# Reading an antibody interface on the LeuA allosteric domain

The target is a bacterial protein containing the allosteric (dimerisation) domain of 2-isopropylmalate synthase, LeuA.

Target sequence: MEASGGGPVDASFQAIEKAINSGSHLLLYSVNNITSGTDAQGEVTVRLEKDGLIVNGQGADTDIVIASAMAYINALNKLMTSMERQHPQV

Starting antibody Fv: VH: QVQLVQSGAEVKKPGASVKVSCKASGYTFTEYLIHWVRQAPGQGLEWMGRISPNTGDTKYAPRLQDRVTMTRDTSTSTVYMELSSLRSEDTAVYYCAREEYHGDDPTQSLAYWGQGTTVTVSS VL: DVVMTQSPLSLPVTLGQPASISCKSSQSLRSSNGNTGLNWFQQRPGQSPRRLIYKASNRASGVPDRFSGSGSGTDFTLKISRVEAEDVGVYYCMQSRSGLLTFGQGTRLEIK

Structure prediction before any mutation:
Amino acid sequence: MEASGGGPVDASFQAIEKAINSGSHLLLYSVNNITSGTDAQGEVTVRLEKDGLIVNGQGADTDIVIASAMAYINALNKLMTSMERQHPQV
Amino acid sequence: QVQLVQSGAEVKKPGASVKVSCKASGYTFTEYLIHWVRQAPGQGLEWMGRISPNTGDTKYAPRLQDRVTMTRDTSTSTVYMELSSLRSEDTAVYYCAREEYHGDDPTQSLAYWGQGTTVTVSS
Amino acid sequence: DVVMTQSPLSLPVTLGQPASISCKSSQSLRSSNGNTGLNWFQQRPGQSPRRLIYKASNRASGVPDRFSGSGSGTDFTLKISRVEAEDVGVYYCMQSRSGLLTFGQGTRLEIK
């Protein structure tokens, strides 16, 4: 499935980024088919970069806006954890 | 089957620009980053940058960022790399390559490579 | 930038013998989930690069099992258990832990 994010999905995703104001770059927003156990749900993958660190986040929901927010927050949590591990003593 | 097919060889003079295309097929074009890597004769691989076909976001190697521009056309599943103010040291084979990620892990891998485009810059 | 340093840069090997190539990074390549952003590529004469190994030790599809990768953190090794004539070429490590990908200088493998 091609879900490049035009129209309402793109606008909703940009509003999520604006509200969160993470300072990260969005590299990928995609809706993927889930191989098993995910009927009637979309899985969203978000890829963020900040300060040279790249992370993927995933979310699943029947509402694409909710799945997108979940994926974005999941990516942010991974990014924050990665930054903490890079500089635990400093 | 994933394929990346690049435009043909180019001969340019110093100071000119070159625009190389990379047409993708066999997968959902917007789901994966495309990278550009070049290789001067007898030399190693040099990463030039990458573009997100989904968002249009770009990141370039610092040495090239003032001369390189990457764009995409989602309607033709094609990415472009343009290098301006060419010098003789820009003579190289230019490759596009598609990332692959594994599960929810962000570590990238350049799994699929185009055939390469030779760009020769000579007076 | 993350600097990748390969050794040796030239590796003459007798057919059938093992070969080993070292790659060292200036920074840890471990991601937050414990995976390692280290990749190995083979470039045969006149060809595009071909992926051999990703995540330091995972063999790409279609790559013979005589190729193996190991290492963690900053020190990595590519091994070929029995070198064959088709293995002639240049081998590159590449870090993909950051969005600024960097390659090692390459190791030229030749049959002596």
């Amino acid at each position: 499935m091609e879900a490049s994010g035009g129209g309402p999905v793109d606008a909703s995703f940009q509003a999520i980024e604006k509200a969160i104001n993470s300072g990260s770059h969005l590299l990928l927003y995609s809706v993927n088919n889930i191989t098993s156990g995910t009927d009637a749900q979309g899985e969203v993958t978000v890829r963020l970069e900040k300060d040279g660190l790249i992370v993927n986040g995933q979310g699943a929901d029947t509402d694409i806006v909710i799945a997108s927010a979940m994926a974005y927050i999941n990516a942010l949590n991974k990014l924050m954890t990665s930054m903490e591990r890079q500089h635990p003593q400093v | 089957q994933v394929q990346l097919v690049q435009s043909g060889a180019e001969v340019k003079k110093p100071g000119a620009s070159v625009k190389v295309s990379c047409k993708a097929s066999g997968y959902t074009f917007t789901e994966y980053l495309i990278h550009w890597v070049r290789q001067a004769p007898g030399q190693g691989l040099e990463w030039m940058g990458r573009i997100s076909p989904n968002t249009g976001d770009t990141k370039y190697a610092p040495r090239l960022q003032d001369r390189v521009t990457m764009t995409r056309d989602t309607s033709t599943s094609t990415v472009y790399m343009e290098l301006s103010s060419l010098r003789s040291e820009d003579t190289a084979v230019y490759y596009c390559a598609r990332e692959e990620y594994h599960g929810d892990d962000p570590t990238q891998s350049l799994a699929y490579w185009g055939q390469g485009t030779t760009v020769t810059v000579s007076s | 930038d993350v600097v990748m340093t390969q050794s040796p840069l030239s590796l003459p090997v007798t057919l059938g013998q093992p070969a080993s190539i070292s790659c060292k990074s200036s920074q840890s390549l471990r991601s937050s989930n414990g995976n390692t952003g280290l990749n190995w590529f083979q470039q045969r004469p006149g060809q595009s690069p071909r992926r051999l190994i990703y995540k330091a030790s995972n063999r790409a599809s279609g790559v013979p099992d005589r190729f193996s990768g190991s290492g963690s953190g900053t020190d990595f090794t590519l091994k070929i258990s029995r070198v064959e004539a088709e293995d002639v070429g240049v081998y590159y490590c590449m870090q993909s832990r950051s969005g600024l990908l960097t390659f090692g200088q390459g190791t030229r493998l030749e049959i002596k």

The site spans target strand residues H25 to Y29, R47, E49, L53, I54 and N56, a loop at D51 and G52, and helical residues between K78 and Q86. Numbering is sequential along each chain. All structures and effects come from computation, not experiment. Each mutant is compared with the working design, the best one so far.

## Heavy CDR2, CDR3 and their neighbours

Problem: Will the target be bound less tightly after heavy D57H, in CDR2?

Solution: No, about equally tightly, by prediction. Histidine loses the hydrogen bond to target H25 but still rests against H25 and L27, so that bond seems dispensable here. The working design keeps aspartate.

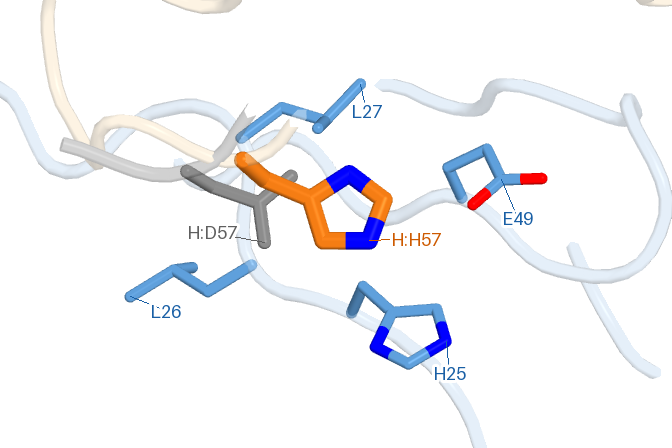
Heavy D57H, old side chain gray and new orange, with target H25, L26, L27 and E49 in blue. Dashes in these pictures mark polar contacts in a single prediction; the text follows the consensus of the predictions, so the two can differ.

Problem: If the working design acquires heavy S52A + heavy Q108Y + light R30V, which way does binding move?

Solution: Sharply downward, the prediction says. Heavy S52 normally hydrogen-bonds to the backbone of target L27, heavy Q108 lies against target I54, and light R30 has no lasting contact. The mutant cannot be placed reliably, leaving the cause open.

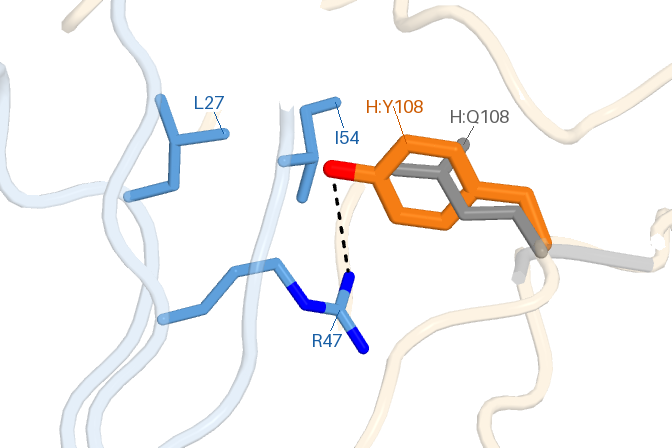
Heavy Q108Y with target L27, R47 and I54.

Problem: What does heavy S52F alone do to affinity?

Solution: It greatly lowers predicted affinity, and no convincing complex forms. Serine sits close against target L27, where a phenyl ring probably cannot fit.

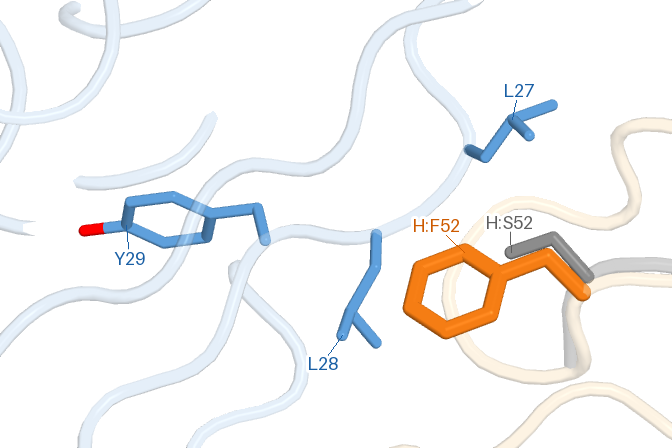
Heavy S52F, laid onto the earlier pose, with target L27, L28 and Y29.

Problem: Will the target be held less tightly after heavy D105E, in CDR3?

Solution: No, predicted binding is tighter, and the mutation is kept. Glutamate carries the same charge one carbon farther out, but neither residue steadily touches the target, so contacts do not explain the gain.

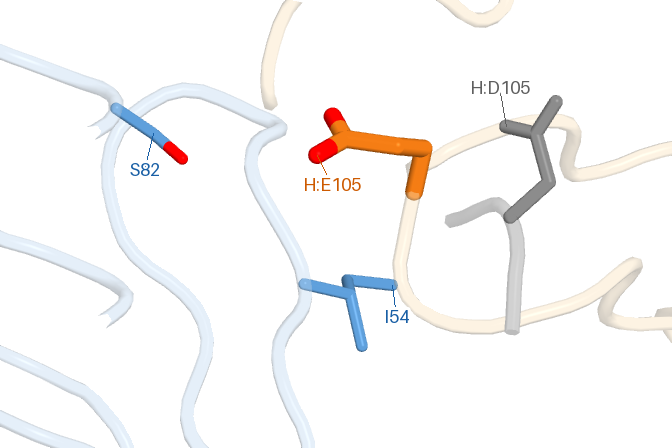
Heavy D105E with target I54 and S82, the old binder laid onto the new pose.

Problem: Where does binding go with heavy E31L + heavy Y101W + light R30K?

Solution: Far downward in the model, with no dependable pose. Heavy Y101 normally lies against target R47, which heavy E31 grazes. Enlarging the ring or removing an acid beside that positive residue could each hurt.

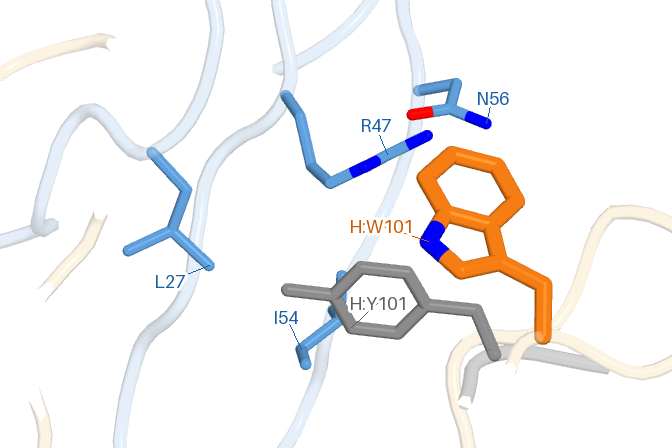
Heavy Y101W, laid onto the earlier pose, with target L27, R47, I54 and N56.

Problem: What does heavy S52V + light R97Y do to affinity?

Solution: Computed affinity falls steeply, and the binder's placement becomes uncertain. Branched valine may crowd target L27, while tyrosine replaces a flexible, charged CDR3 residue that skims target D51, G52, L53 and Q86. Either could be responsible.

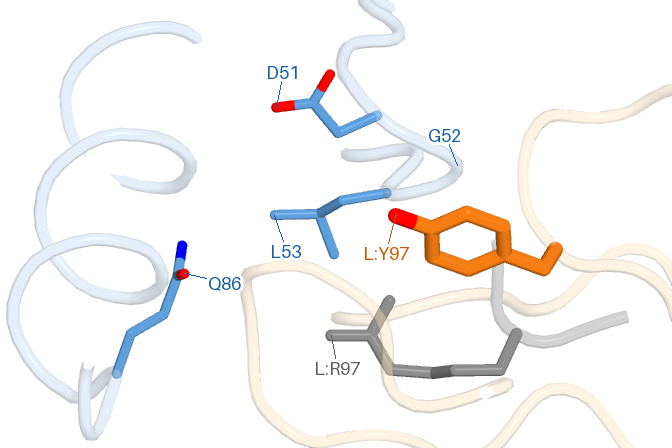
Light R97Y with target D51, G52, L53 and Q86.

## Across the target's strands and loop

Problem: Will binding loosen after heavy S52A + light R30V + light S31F?

Solution: No, it is predicted to tighten, and all three are kept. Heavy A52 gives up the backbone hydrogen bond but stays against target L27. In light CDR1, two previously unengaged positions reach the target: V30 brushes target Q86, and F31 covers target G52 and L53.

That aromatic packing plausibly helps, though it is not isolated. The earlier mutant sharing heavy S52A + light R30V now casts suspicion on heavy Q108Y, although it also lacks heavy D105E + light S31F.

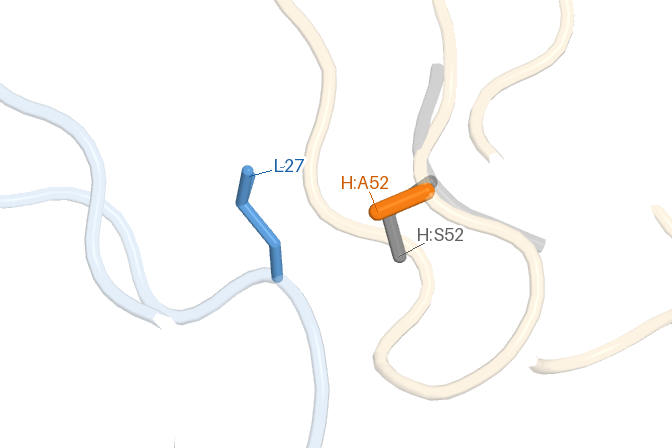
Heavy S52A with target L27.

Problem: Suppose the working design gains heavy T58L + heavy E99T: which way does binding move?

Solution: Upward, by prediction, and both carry forward. Heavy position 58 only grazes target H25 either way. Heavy E99 pairs with target R47 in the starting design but has no stable contact by now, and neither does threonine.

Elsewhere, light S32 gains a hydrogen bond to target Q86, while heavy T55 leaves target L27 and heavy D104 loses a salt bridge to target K78. These mixed shifts offer no clear explanation.

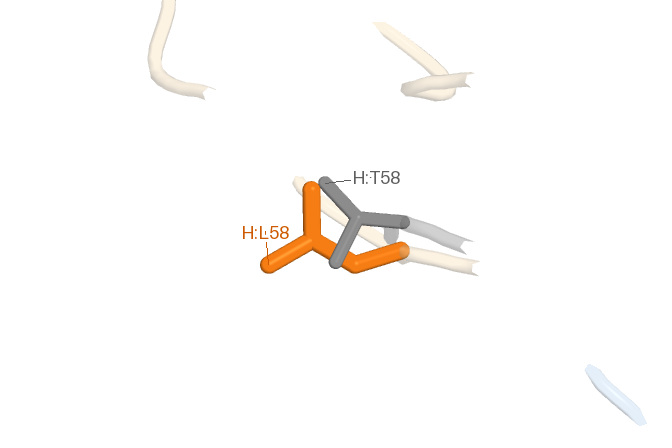
Heavy T58L, with no target residue close enough to draw.

Problem: What does heavy D57Q + heavy K59Y + light G99A do to affinity?

Solution: It lowers modelled affinity greatly. Heavy Q57 still hydrogen-bonds to target H25 but stops packing against it. Heavy Y59 loses both lysine's contact with target H25 and its salt bridge to target E49. Light A99 stays peripheral, and light S32 loses its bond to target Q86. The missing charge pair is a likely contributor.

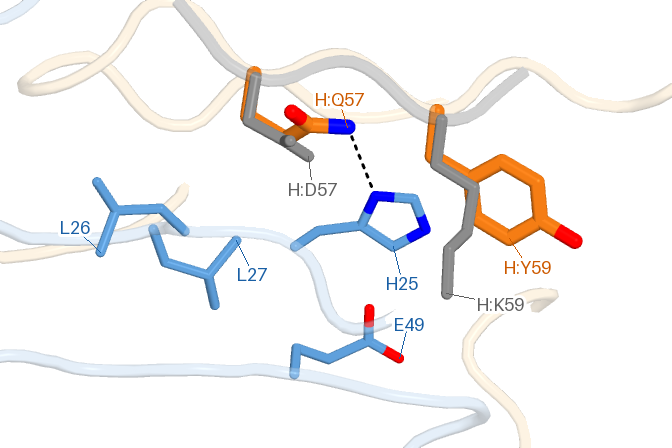
Heavy D57Q + heavy K59Y with target H25, L26, L27 and E49.

## The light chain at the loop and helix

Problem: Will the target be bound less tightly after light F31H + light S98T?

Solution: Yes, less tightly in the prediction. Light H31 keeps the packing and adds hydrogen bonds to the backbone of target D51 and L53, while light T98 remains marginal. Heavy T30 and T55 gain contacts with target E2 and L27 respectively, but light S32 loses its bond to target Q86. New hydrogen bonds may not repay the cost of stripping water from a polar ring.

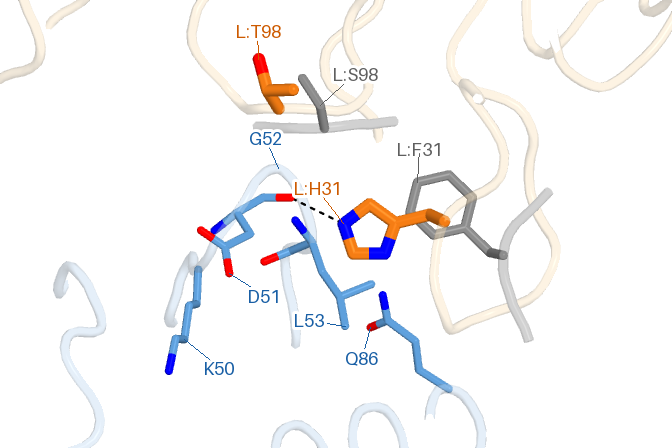
Light F31H + light S98T with target K50, D51, G52, L53 and Q86.

Problem: Which direction would binding take with heavy Q108Y + light S32D + light R97N?

Solution: Steeply downward, as computed, with no trustworthy pose. In the working design, light S32 and R97 both hydrogen-bond to target Q86, and the arginine also reaches the backbone of target D51. Shorter asparagine may not span that gap, though the added acid or the tyrosine near target I54 could also matter.

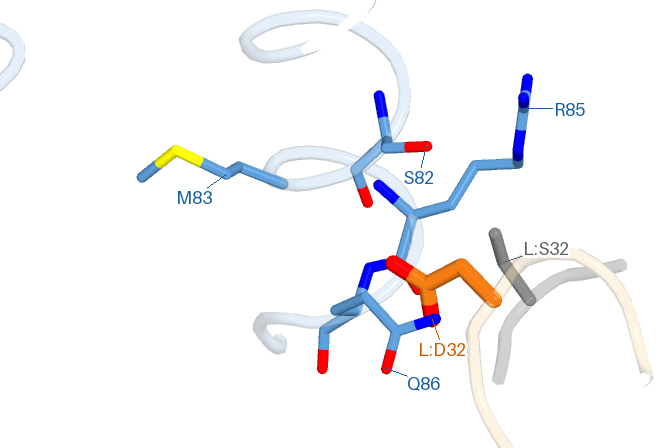
Light S32D, laid onto the earlier pose, with target S82, M83, R85 and Q86.

Problem: What does heavy P106L + light F31H do to affinity?

Solution: It lowers predicted affinity. Leucine meets target I54 as proline does, but histidine keeps only target G52, losing L53. Light S32 shifts toward target S82, giving up its R85 packing and Q86 hydrogen bond. Phenylalanine again looks preferable, though histidine is never tested alone.

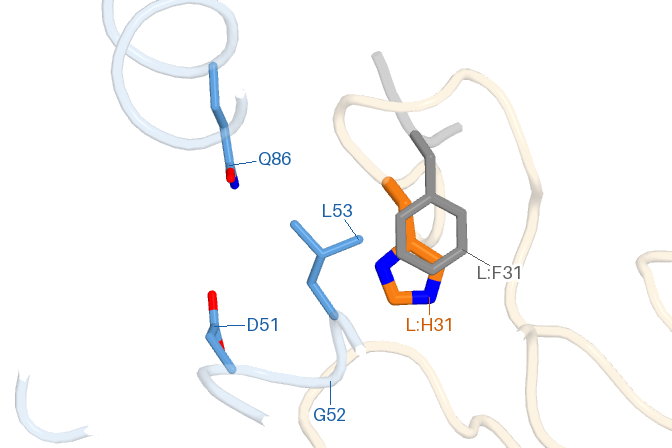
Light F31H with target D51, G52, L53 and Q86.

## The heavy loops along the strands

Problem: Will binding weaken after heavy N54S + heavy L58T + heavy P106H?

Solution: No, it is expected to stay about level, and the working design stands. Serine preserves asparagine's contact with target L28 and hydrogen bond to the Y29 backbone. Threonine still grazes target H25, and histidine still meets target I54. The conserved contacts fit the flat result.

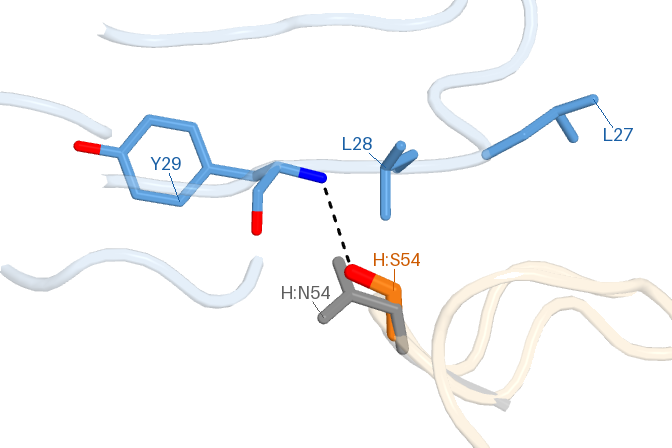
Heavy N54S with target L27, L28 and Y29.

Problem: If the working design takes heavy G103Y + heavy P106L + light F31H, where does binding go?

Solution: Far downward, by prediction, and no reliable complex emerges. The latter two mutations already hurt together, so the extra loss points to heavy G103Y. This glycine has no steady target contact, but CDR3 may need its flexibility or small size.

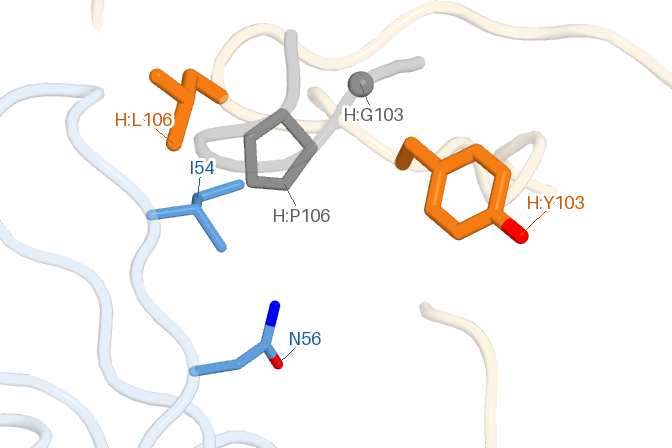
Heavy G103Y + heavy P106L, laid onto the earlier pose, with target I54 and N56.

Problem: What does heavy N54Q + heavy P106S + light F31N do to affinity?

Solution: Computed affinity drops sharply, leaving the pose unresolved. Longer glutamine may miss the backbone of target Y29, serine may loosen the loop over target I54, and asparagine removes the ring over target G52 and L53. These effects cannot be separated.

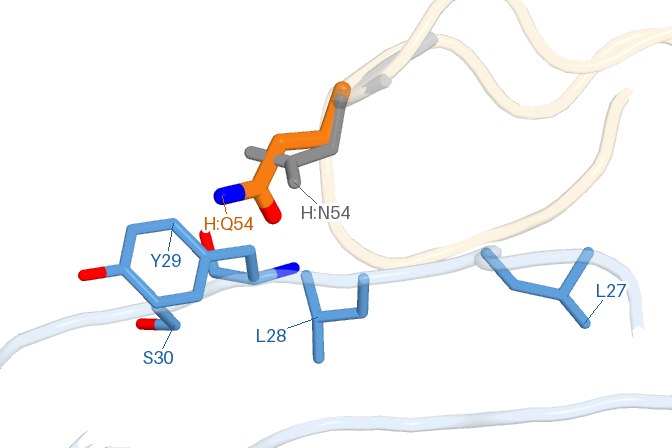
Heavy N54Q, laid onto the earlier pose, with target L27, L28, Y29 and S30.

Problem: Will the target be bound less tightly after heavy L33G, in CDR1?

Solution: Yes, far less tightly in the model, with no credible placement. Glycine removes the side chain that rests on target L27, probably leaving a cavity and a floppier loop.

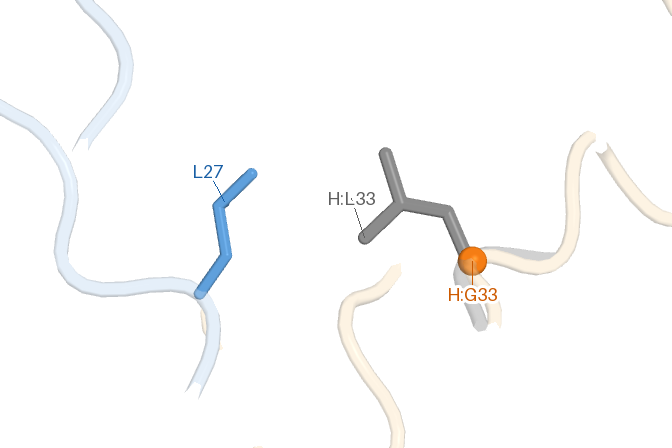
Heavy L33G, laid onto the earlier pose, with target L27.

## The whole interface

The best design carries heavy S52A + T58L + E99T + D105E and light R30V + S31F. Its predicted binding ranks far above the start's, with moderate confidence in the interface.

Final sequences: VH: QVQLVQSGAEVKKPGASVKVSCKASGYTFTEYLIHWVRQAPGQGLEWMGRIAPNTGDLKYAPRLQDRVTMTRDTSTSTVYMELSSLRSEDTAVYYCARTEYHGDEPTQSLAYWGQGTTVTVSS VL: DVVMTQSPLSLPVTLGQPASISCKSSQSLVFSNGNTGLNWFQQRPGQSPRRLIYKASNRASGVPDRFSGSGSGTDFTLKISRVEAEDVGVYYCMQSRSGLLTFGQGTRLEIK

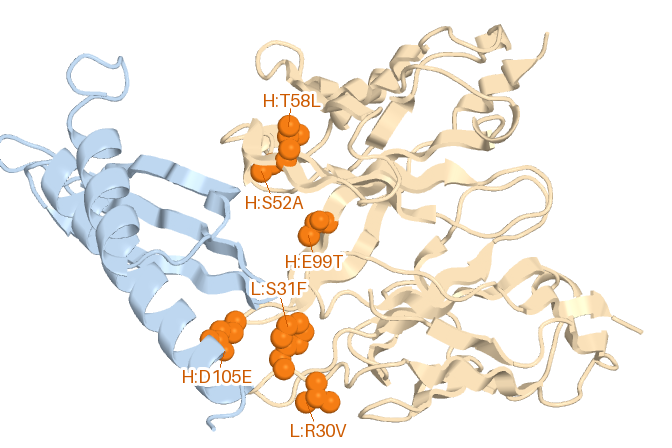
The final complex, target pale blue and binder pale orange, with side chains that differ from the start as orange spheres.

Along the strands, the predictions favor hydrophobic heavy L33 and a small residue at heavy 52 against target L27. Short polar side chains at heavy 54 and 55 bond to the target backbone. Positive heavy K59 pairs with target E49, and aromatic heavy Y101 covers target R47 and I54. Heavy 57 and 106 appear to allow some variation.

At the loop and helix, they favor light F31 over target G52 and L53, with light S32 and R97 hydrogen-bonding to target Q86.

They argue against bulk at heavy 52 or 103 and against stripping heavy L33. More tentatively, since the evidence comes from combined mutations, they disfavor tyrosine at heavy 108, losing the charge at heavy 59, and swapping light F31 for a polar residue.